# Fitting a nanobody to ketohydroxyglutarate aldolase

An arginine on one of the target's strands reaches out to the backbone of the nanobody's CDR3 loop. Beside it lies a largely hydrophobic surface bordered by glutamates. The target is ketohydroxyglutarate aldolase from Pseudonocardiaceae, or possibly one domain of it.

Target sequence: MTHRILVTLDDTGLSHLDKVVADLREAGMRIEQVIEPVGTITGSAPEEALAAVQEVEGVDYVEPEQAPYQLPDPDSDIQ

Starting nanobody: QVQLVESGGGLVQAGGSLRLSCAASGRTSGILFTAWFRQAPGKEREFVAAVFSSGSTSYADSVKGRFTISRDNAKNTVFLQMNSLKPEDTAVYYCAALSWYTSSDRYPSYLYWGQGTQVTVSS

A model of the two together, with the target as the first chain:
């Protein structure tokens, strides 16, 4: 299963952005956008790659897209 | 698909405080982070602070300890509390939000921008 993910970078990752991008790709992440000013990279990865993505040096945390059924949506009648 | 409206800008003396607001509407459930940027005349737009859907925050070094970003999920509003303001903080402050929900299938996410609010700090 492939997950849409957001990866945030710590200060080390921001200082070595090209290396972090290369390491994320090696870990199995497909990179869609790099938003350098915010220190954020978006893309996708298979479920089995998420642990390796998290372990890349310079990665602060990895946030997968949450399924809508788990979060209250302002457009729904349930909080 | 996401609309952002900034407010709270104005004129303040150095050492003073202001609180900026960014109200989000539309498909806000897909927002991954909301961030503040600023642009002074003749300078490039620079990052100020961000709050992520997880609740994590990030700050530019120039504002750490003086500015606080926070989020009120019930109102879909993000705030920037700016304390100990300096003349070099003078800029147009922009709210931006990254969202999973876009109108284009070529991009998994899209960065939406507000119109900006002026902050002027006099010495």
């Amino acid at each position: 299963m492939t997950h849409r993910i957001l990866v945030t970078l710590d200060d080390t990752g921001l200082s070595h952005l090209d290396k972090v991008v290369a390491d994320l790709r090696e870990a199995g992440m497909r990179i869609e956008q790099v938003i350098e000013p915010v220190g954020t990279i978006t893309g996708s990865a298979p479920e089995e790659a998420l642990a390796a993505v998290q372990e890349v040096e310079g990665v602060d945390y990895v946030e997968p897209e949450q399924a809508p059924y788990q979060l209250p949506d302002p457009d729904s009648d349930i909080q | 698909q996401v609309q952002l409206v900034e407010s709270g800008g104005g004129l303040v003396q150095a050492g003073g405080s202001l609180r900026l607001s960014c109200a989000a509407s539309g498909r806000t459930s897909g927002i991954l982070f909301t961030a503040w940027f600023r642009q002074a005349p003749g300078k490039e737009r620079e990052f100020v602070a961000a709050v992520f859907s997880s609740g994590s925050t990030s700050y530019a070094d120039s504002v750490k300890g003086r500015f606080t970003i926070s989020r009120d999920n019930a109102k879909n509003t993000v705030f920037l509390q700016m304390n100990s303001l300096k003349p070099e903080d003078t800029a147009v402050y922009y709210c931006a939000a990254l969202s999973w929900y876009t109108s284009s299938d070529r991009y998994p996410s899209y960065l939406y921008w507000g119109q900006g609010t002026q902050v002027t700090v006099s010495s």

All structures and outcomes here come from computation, and none from experiment. Residues are numbered sequentially along each chain, without an antibody numbering scheme. Each trial makes two swaps in the template, the best design up to that point, and is compared with it.

## 1. S54H and Y107G

The nanobody's Ser54, in CDR2, hydrogen-bonds to the target's Tyr61, while Tyr107 in CDR3 has no lasting contact. What do a histidine and a glycine bring?

Prediction: Predicted affinity is higher, and this design becomes the template. His54 rests against Tyr61, and Gly107 grazes the target's Arg4. Two rings may share more surface than a hydroxyl and a ring do, though either swap could be responsible.

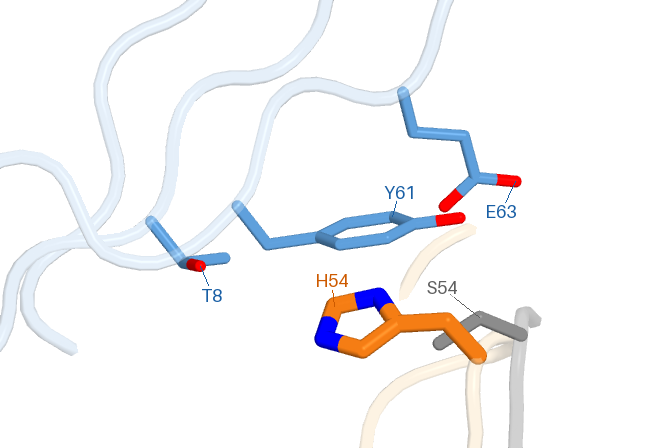
S54H near the target's Thr8, Tyr61 and Glu63, with the old side chain gray, the new one orange and target residues blue. In every panel, a dashed line is a polar contact in that particular model; the text goes by what most predictions agree on, which may be fewer bonds.

## 2. F33L and G107D

Phe33 in CDR1 covers the target's Ile35, Val38 and Thr40, and Gly107 only brushes Arg4. How do leucine and aspartate compare?

Prediction: The pair is predicted to diminish binding. No reliable pose emerges, so there are no new contacts to read. Leucine may cover the hydrophobic patch less fully than a ring.

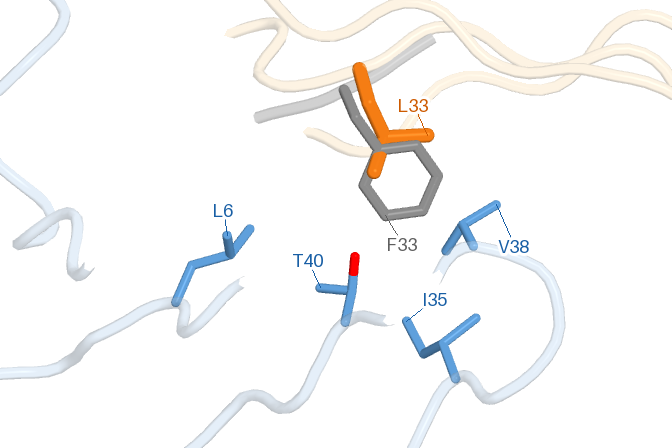
F33L with the target's Leu6, Ile35, Val38 and Thr40.

## 3. L32N and Y101H

Leu32 in CDR1 lies against the target's Leu6, and Tyr101 in CDR3 skims Glu65. What happens with asparagine and histidine?

Prediction: Predicted affinity is lower. Asn32 still meets Leu6, His101 finds no stable partner, and the backbone of the nanobody's Trp100 loses its hydrogen bond to Arg4. A polar amide is probably a poorer neighbor for leucine, and the lost bond may add to the cost.

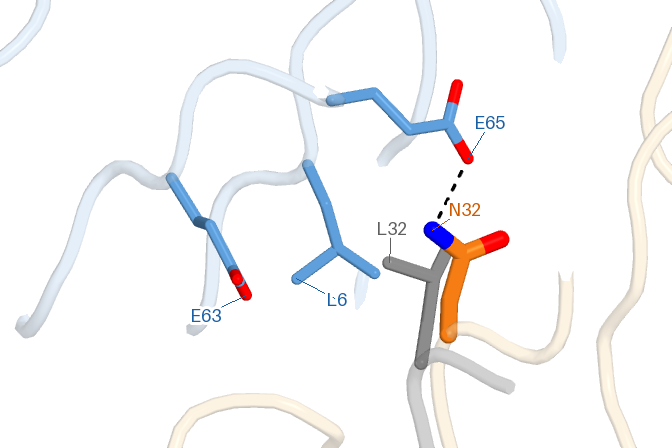
L32N with the target's Leu6, Glu63 and Glu65.

## 4. F33Y and F52L

Phe33 and CDR2's Phe52 share the target's Val38, with Phe33 also reaching Ile35 and Thr40, and Phe52 reaching Thr8. What if one gains a hydroxyl and the other becomes aliphatic?

Prediction: This is predicted to diminish binding greatly. The complex cannot be modelled with confidence. Altering both rings at once may undo a close fit around Val38.

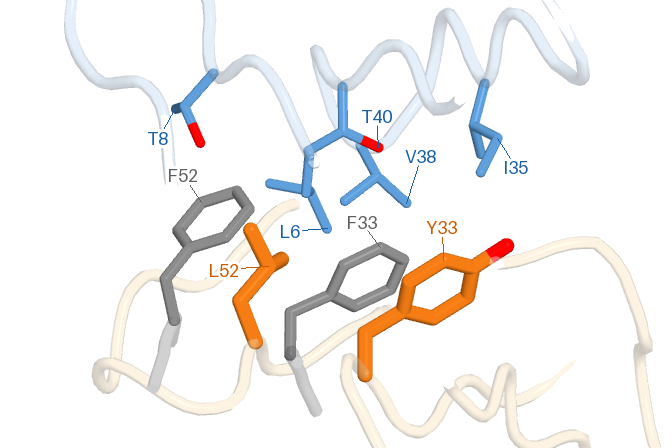
F33Y and F52L with the target's Leu6, Thr8, Ile35, Val38 and Thr40.

## 5. F33M and L98W

Phe33 and CDR3's Leu98 both touch the target's Ile35. How does the design fare with a flexible chain at the first position and a large ring at the second?

Prediction: Predicted affinity is lower, and the pose is uncertain. Both residues remain hydrophobic, which suggests that shape matters here too.

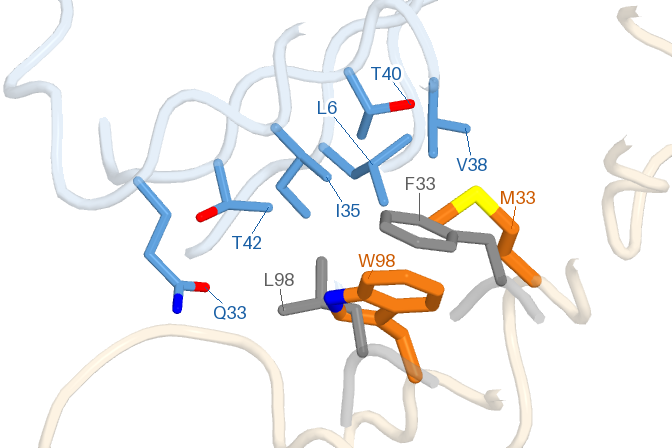
F33M and L98W with the target's Leu6, Gln33, Ile35, Val38, Thr40 and Thr42.

## 6. A50G and F52I

In CDR2, Ala50 is just within reach of the target's Val38, and Phe52 sits against Thr8 and Val38. What follows when both shrink?

Prediction: The swaps are predicted to diminish binding. No dependable placement is found. Smaller side chains could leave a gap around Val38.

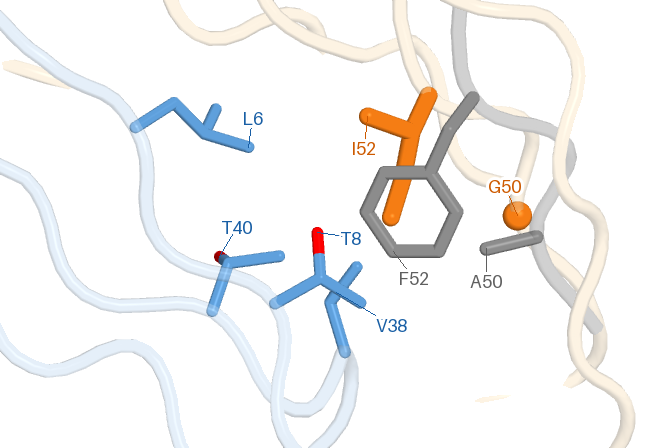
F52I and A50G with the target's Leu6, Thr8, Val38 and Thr40.

## 7. F52W and L98F

Phe52 contacts the target's Thr8 and Val38, and Leu98 contacts Ile35. What follows when both grow?

Prediction: Predicted affinity is lower, again without a trustworthy pose. Crowding is a plausible cause, but it cannot be assigned to either position.

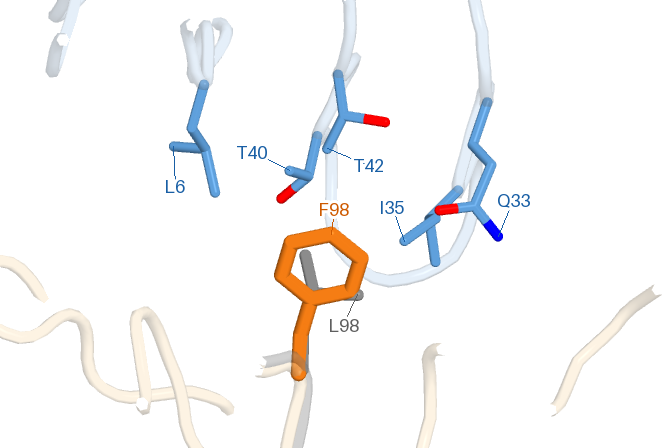
L98F, with the variant laid onto the earlier design's pose, near the target's Leu6, Gln33, Ile35, Thr40 and Thr42.

## 8. S58K and Y101V

Ser58 in CDR2 makes only glancing contact with the target's Val38, as Tyr101 does with Glu65. What do lysine and valine change?

Prediction: They are predicted to boost binding greatly, and both enter the template. Lys58 hydrogen-bonds to the backbone of the target's Leu9. The backbone of Val101 bonds to Arg4, while that of Trp100 lets go. Lysine's length probably brings a new partner within reach, and valine may reseat the loop, but their shares cannot be separated.

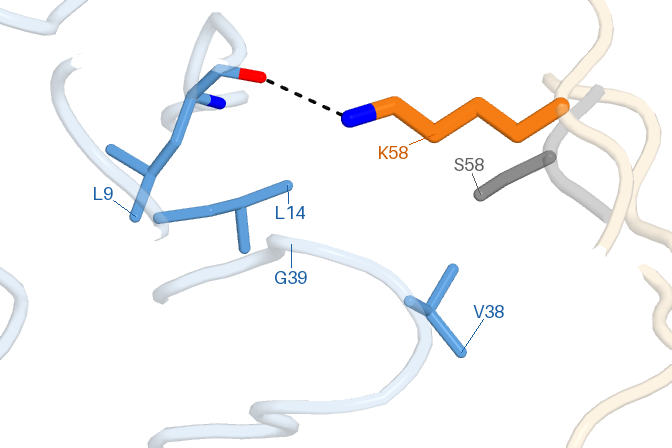
S58K with the target's Leu9, Leu14, Val38 and Gly39.

## 9. H54R and K58Y

His54 now both leans on the target's Tyr61 and hydrogen-bonds to Glu63, and Lys58 holds the Leu9 backbone. How do arginine and tyrosine serve?

Prediction: Predicted affinity is lower. Arg54 keeps only the Tyr61 contact, Tyr58 bonds to the target's Asp60, and the nanobody's Ser53 releases Glu63. Arg4 trades the backbones of Val101 and Pro108 for those of Thr102 and Ser104. The new bonds apparently do not repay those lost.

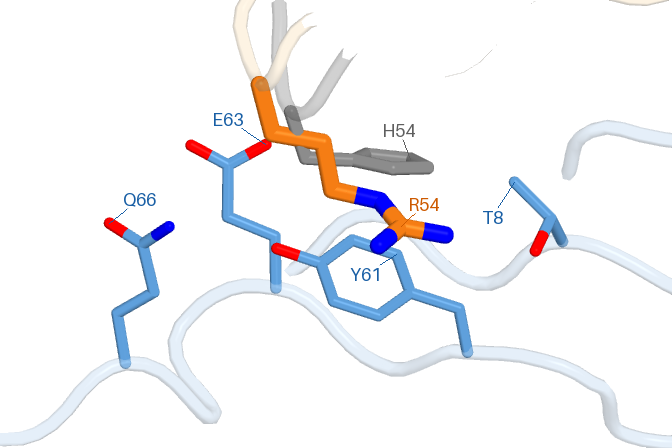
H54R with the target's Thr8, Tyr61, Glu63 and Gln66.

## 10. R27Y and L32F

In CDR1, Arg27 has no regular partner, and Leu32 touches the target's Leu6. What is the effect of two aromatic rings?

Prediction: Predicted affinity is much lower. The pose shifts, with Tyr27 meeting the target's Pro68, Tyr69 and Gln70, and Phe32 spreading over Leu6, Glu63, Pro64 and Glu65. CDR1 gains backbone bonds to the target's tail, but Val101 loses Arg4. The extra contact seems to come at the expense of the original fit.

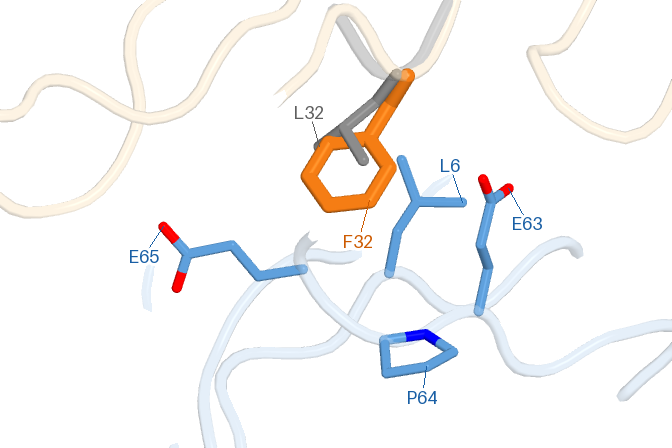
L32F, with the old binder laid onto the new pose, near the target's Leu6, Glu63, Pro64 and Glu65.

## 11. S53T and Y110H

Ser53 in CDR2 hydrogen-bonds to the target's Glu63, and Tyr110 in CDR3 grazes Gln33. How do threonine and histidine compare?

Prediction: Predicted affinity is essentially unchanged, so the template stays. Thr53 has no persistent contact, and His110 still grazes Gln33. The serine's bond may be worth little, perhaps because His54 also engages Glu63.

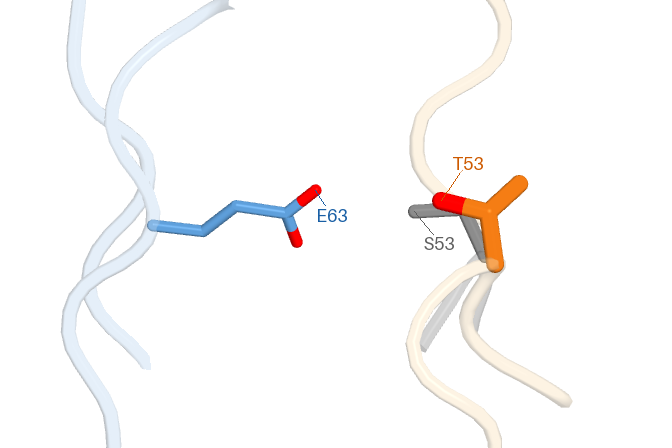
S53T with the target's Glu63.

## 12. L98M and W100E

Leu98 meets the target's Ile35, while Trp100 spans Arg4, Ile5, Leu6, Thr42 and Glu65. What happens with methionine and glutamate in these CDR3 positions?

Prediction: The pair is predicted to diminish binding sharply. Met98 keeps Ile35, but Glu100 gives up the broad contact and sits near the like-charged Glu65. Val101 and Pro108 both lose Arg4. Replacing the large ring with a repelled charge is the likelier cause.

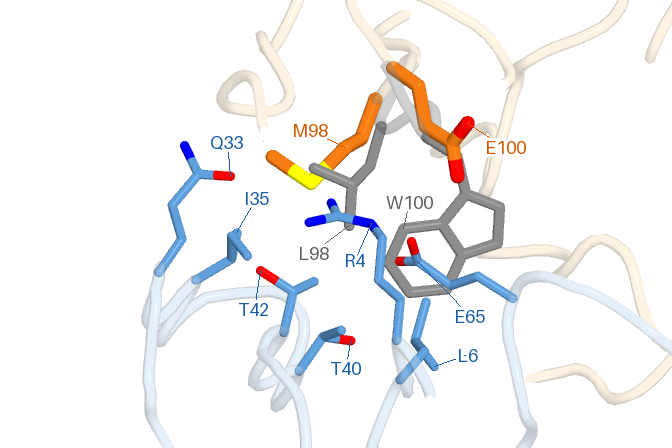
W100E and L98M with the target's Arg4, Leu6, Gln33, Ile35, Thr40, Thr42 and Glu65.

## 13. S53E and G107D

Ser53 bonds to the target's Glu63, and Gly107 now lightly touches Glu32. How does the site respond to two acids?

Prediction: Predicted affinity is lower. Glu53 lies close to Glu63, and Asp107 brushes Arg4 and Glu32. Arg4 again moves from Val101 and Pro108 to Thr102 and Ser104. Charge repulsion and the rearranged CDR3 contacts may both contribute.

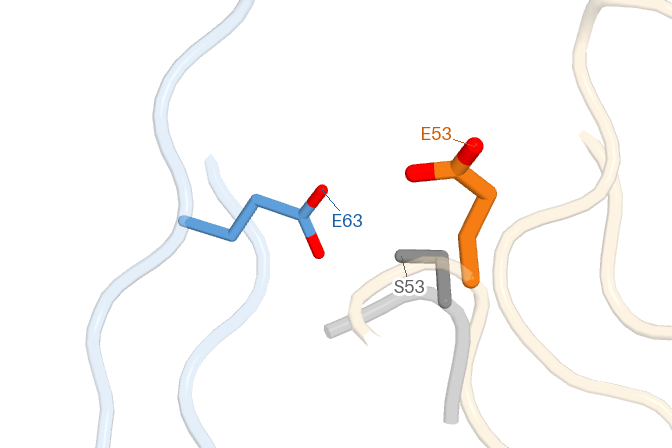
S53E with the target's Glu63.

## 14. F52Y and H54Y

Phe52 rests on the target's Thr8 and Val38, and His54 engages Tyr61 and Glu63. What do two tyrosines do?

Prediction: They are predicted to diminish binding substantially. Tyr52 hydrogen-bonds to Thr40 and the Val38 backbone, while Tyr54 bonds to Thr8 and stays against Tyr61. The pose shifts, and the nanobody's Phe37 loses Val38, Trp100 loses Glu65 and Val101 loses Arg4. Satisfying the new hydroxyls may pull the nanobody out of its better position.

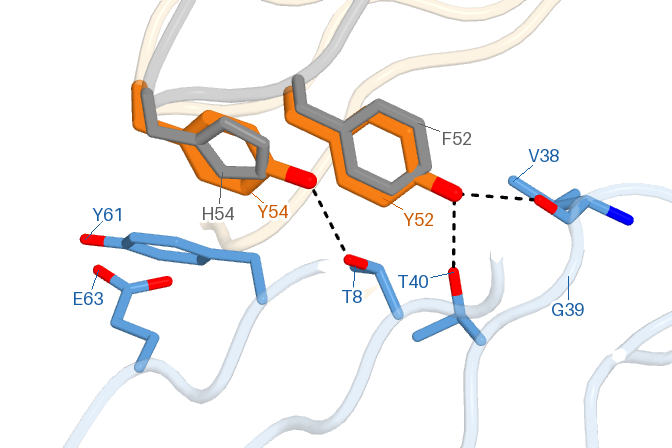
F52Y and H54Y with the target's Thr8, Val38, Gly39, Thr40, Tyr61 and Glu63.

## 15. V101I and Y110G

Val101 bonds through its backbone to the target's Arg4, and Tyr110 skims Gln33. What results from lengthening one and removing the other's side chain?

Prediction: Predicted affinity is far lower. Ile101 has no consistent contact, Gly110 remains marginal, and Pro108 loses both Arg4 and Glu32. Either swap could disturb the shape of CDR3, and the contacts do not reveal which.

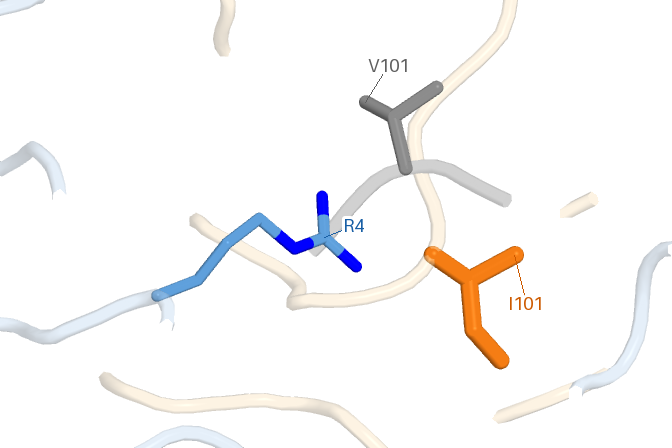
V101I with the target's Arg4.

## 16. F52E and L111Y

Phe52 covers the target's Thr8 and Val38, while Leu111 in CDR3 hardly reaches Gln33. How do glutamate and tyrosine fare?

Prediction: Predicted affinity is much lower, and no convincing pose is obtained. Burying a charge against Val38 would be costly, which makes Glu52 the main suspect.

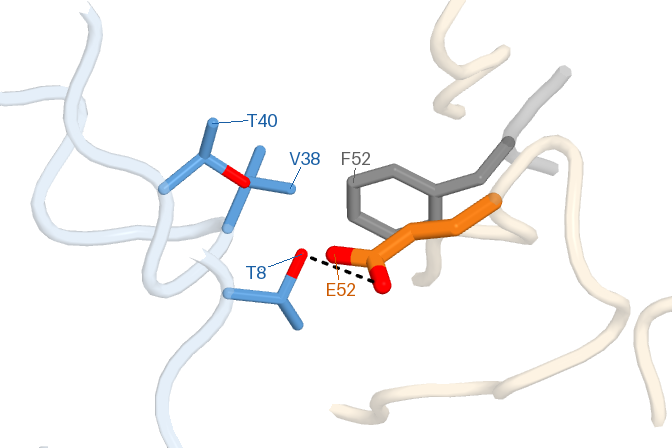
F52E with the target's Thr8, Val38 and Thr40.

## 17. S53R and P108D

Ser53 bonds to the target's Glu63. Pro108 in CDR3 lies against Arg4 and Glu32 and bonds to Arg4 through its backbone. What do a positive and a negative charge bring?

Prediction: The swaps are predicted to boost binding, and both join the template. Arg53 forms a salt bridge with Glu63 and a hydrogen bond to the Glu65 backbone. Asp108 keeps the Arg4 bond but sits near the like-charged Glu32. Arginine probably drives the gain, consistent with the results for threonine and glutamate at position 53, though it is never tested alone.

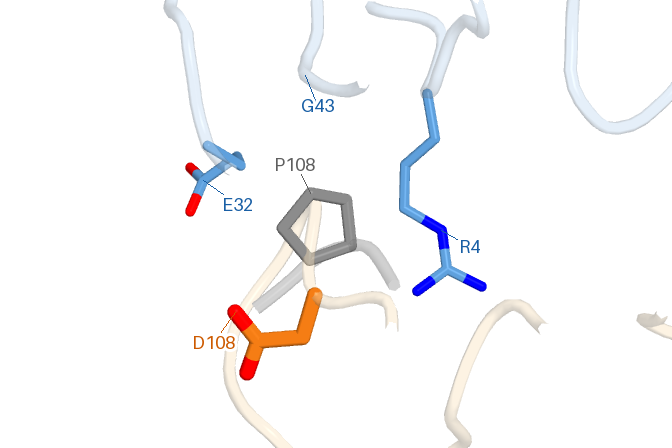
P108D with the target's Arg4, Glu32 and Gly43.

## 18. F33L and H54F

Phe33 spans the target's Ile35, Val38 and Thr40, and His54 contacts Tyr61 and Glu63. How do leucine and phenylalanine compare?

Prediction: Predicted affinity is lower. Leu33 retains Val38 and Thr40 but misses Ile35. Phe54 leaves Tyr61 for Glu63, Ala67 and Tyr69, and its ring cannot hydrogen-bond. These losses seem to outweigh new bonds from Lys58 to the Val38 backbone and from the Ser109 backbone to Glu32.

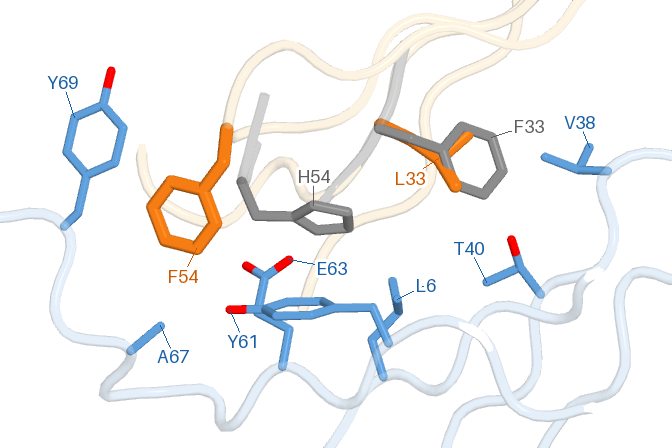
H54F and F33L with the target's Leu6, Val38, Thr40, Tyr61, Glu63, Ala67 and Tyr69.

## What the target wants

The best design comes from trial 17 and carries S53R, S54H, S58K, Y101V, Y107G and P108D. Its interface is modelled with confidence, and its predicted affinity is far higher than that of the starting nanobody.

Final nanobody: QVQLVESGGGLVQAGGSLRLSCAASGRTSGILFTAWFRQAPGKEREFVAAVFRHGSTKYADSVKGRFTISRDNAKNTVFLQMNSLKPEDTAVYYCAALSWVTSSDRGDSYLYWGQGTQVTVSS

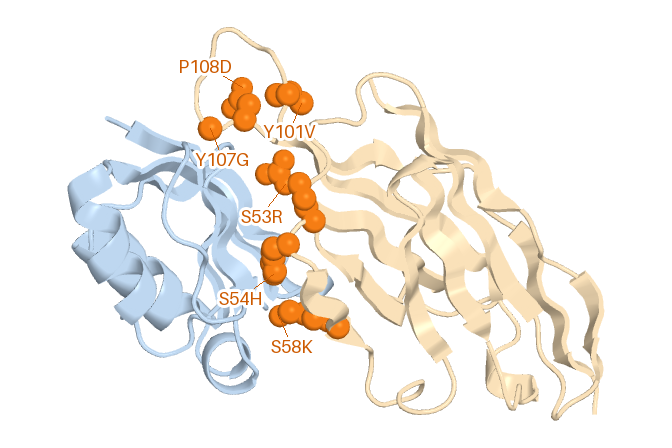
The whole final complex, with the target pale blue, the nanobody pale orange and side chains that differ from the start as orange spheres.

The predictions favor keeping the hydrophobic center. The nanobody's Phe33, Phe52 and framework Phe37 and Phe47 surround the target's Val38, Leu32 meets Leu6, Leu98 meets Ile35, and Trp100 stretches from Arg4 to Glu65. Every trial that alters position 32, 33, 52, 98 or 100 lowers predicted affinity, although swaps always come in pairs.

At the rim, they favor arginine at 53 for the target's Glu63, histidine at 54 for Tyr61 and Glu63, and lysine at 58 for the Leu9 backbone. CDR3 does best when it offers the backbone of positions 101 and 108 to Arg4, with valine at 101.

They argue against acids at 52, 53 and 100, against resizing the central side chains, and against extra contacts that come with a shifted pose.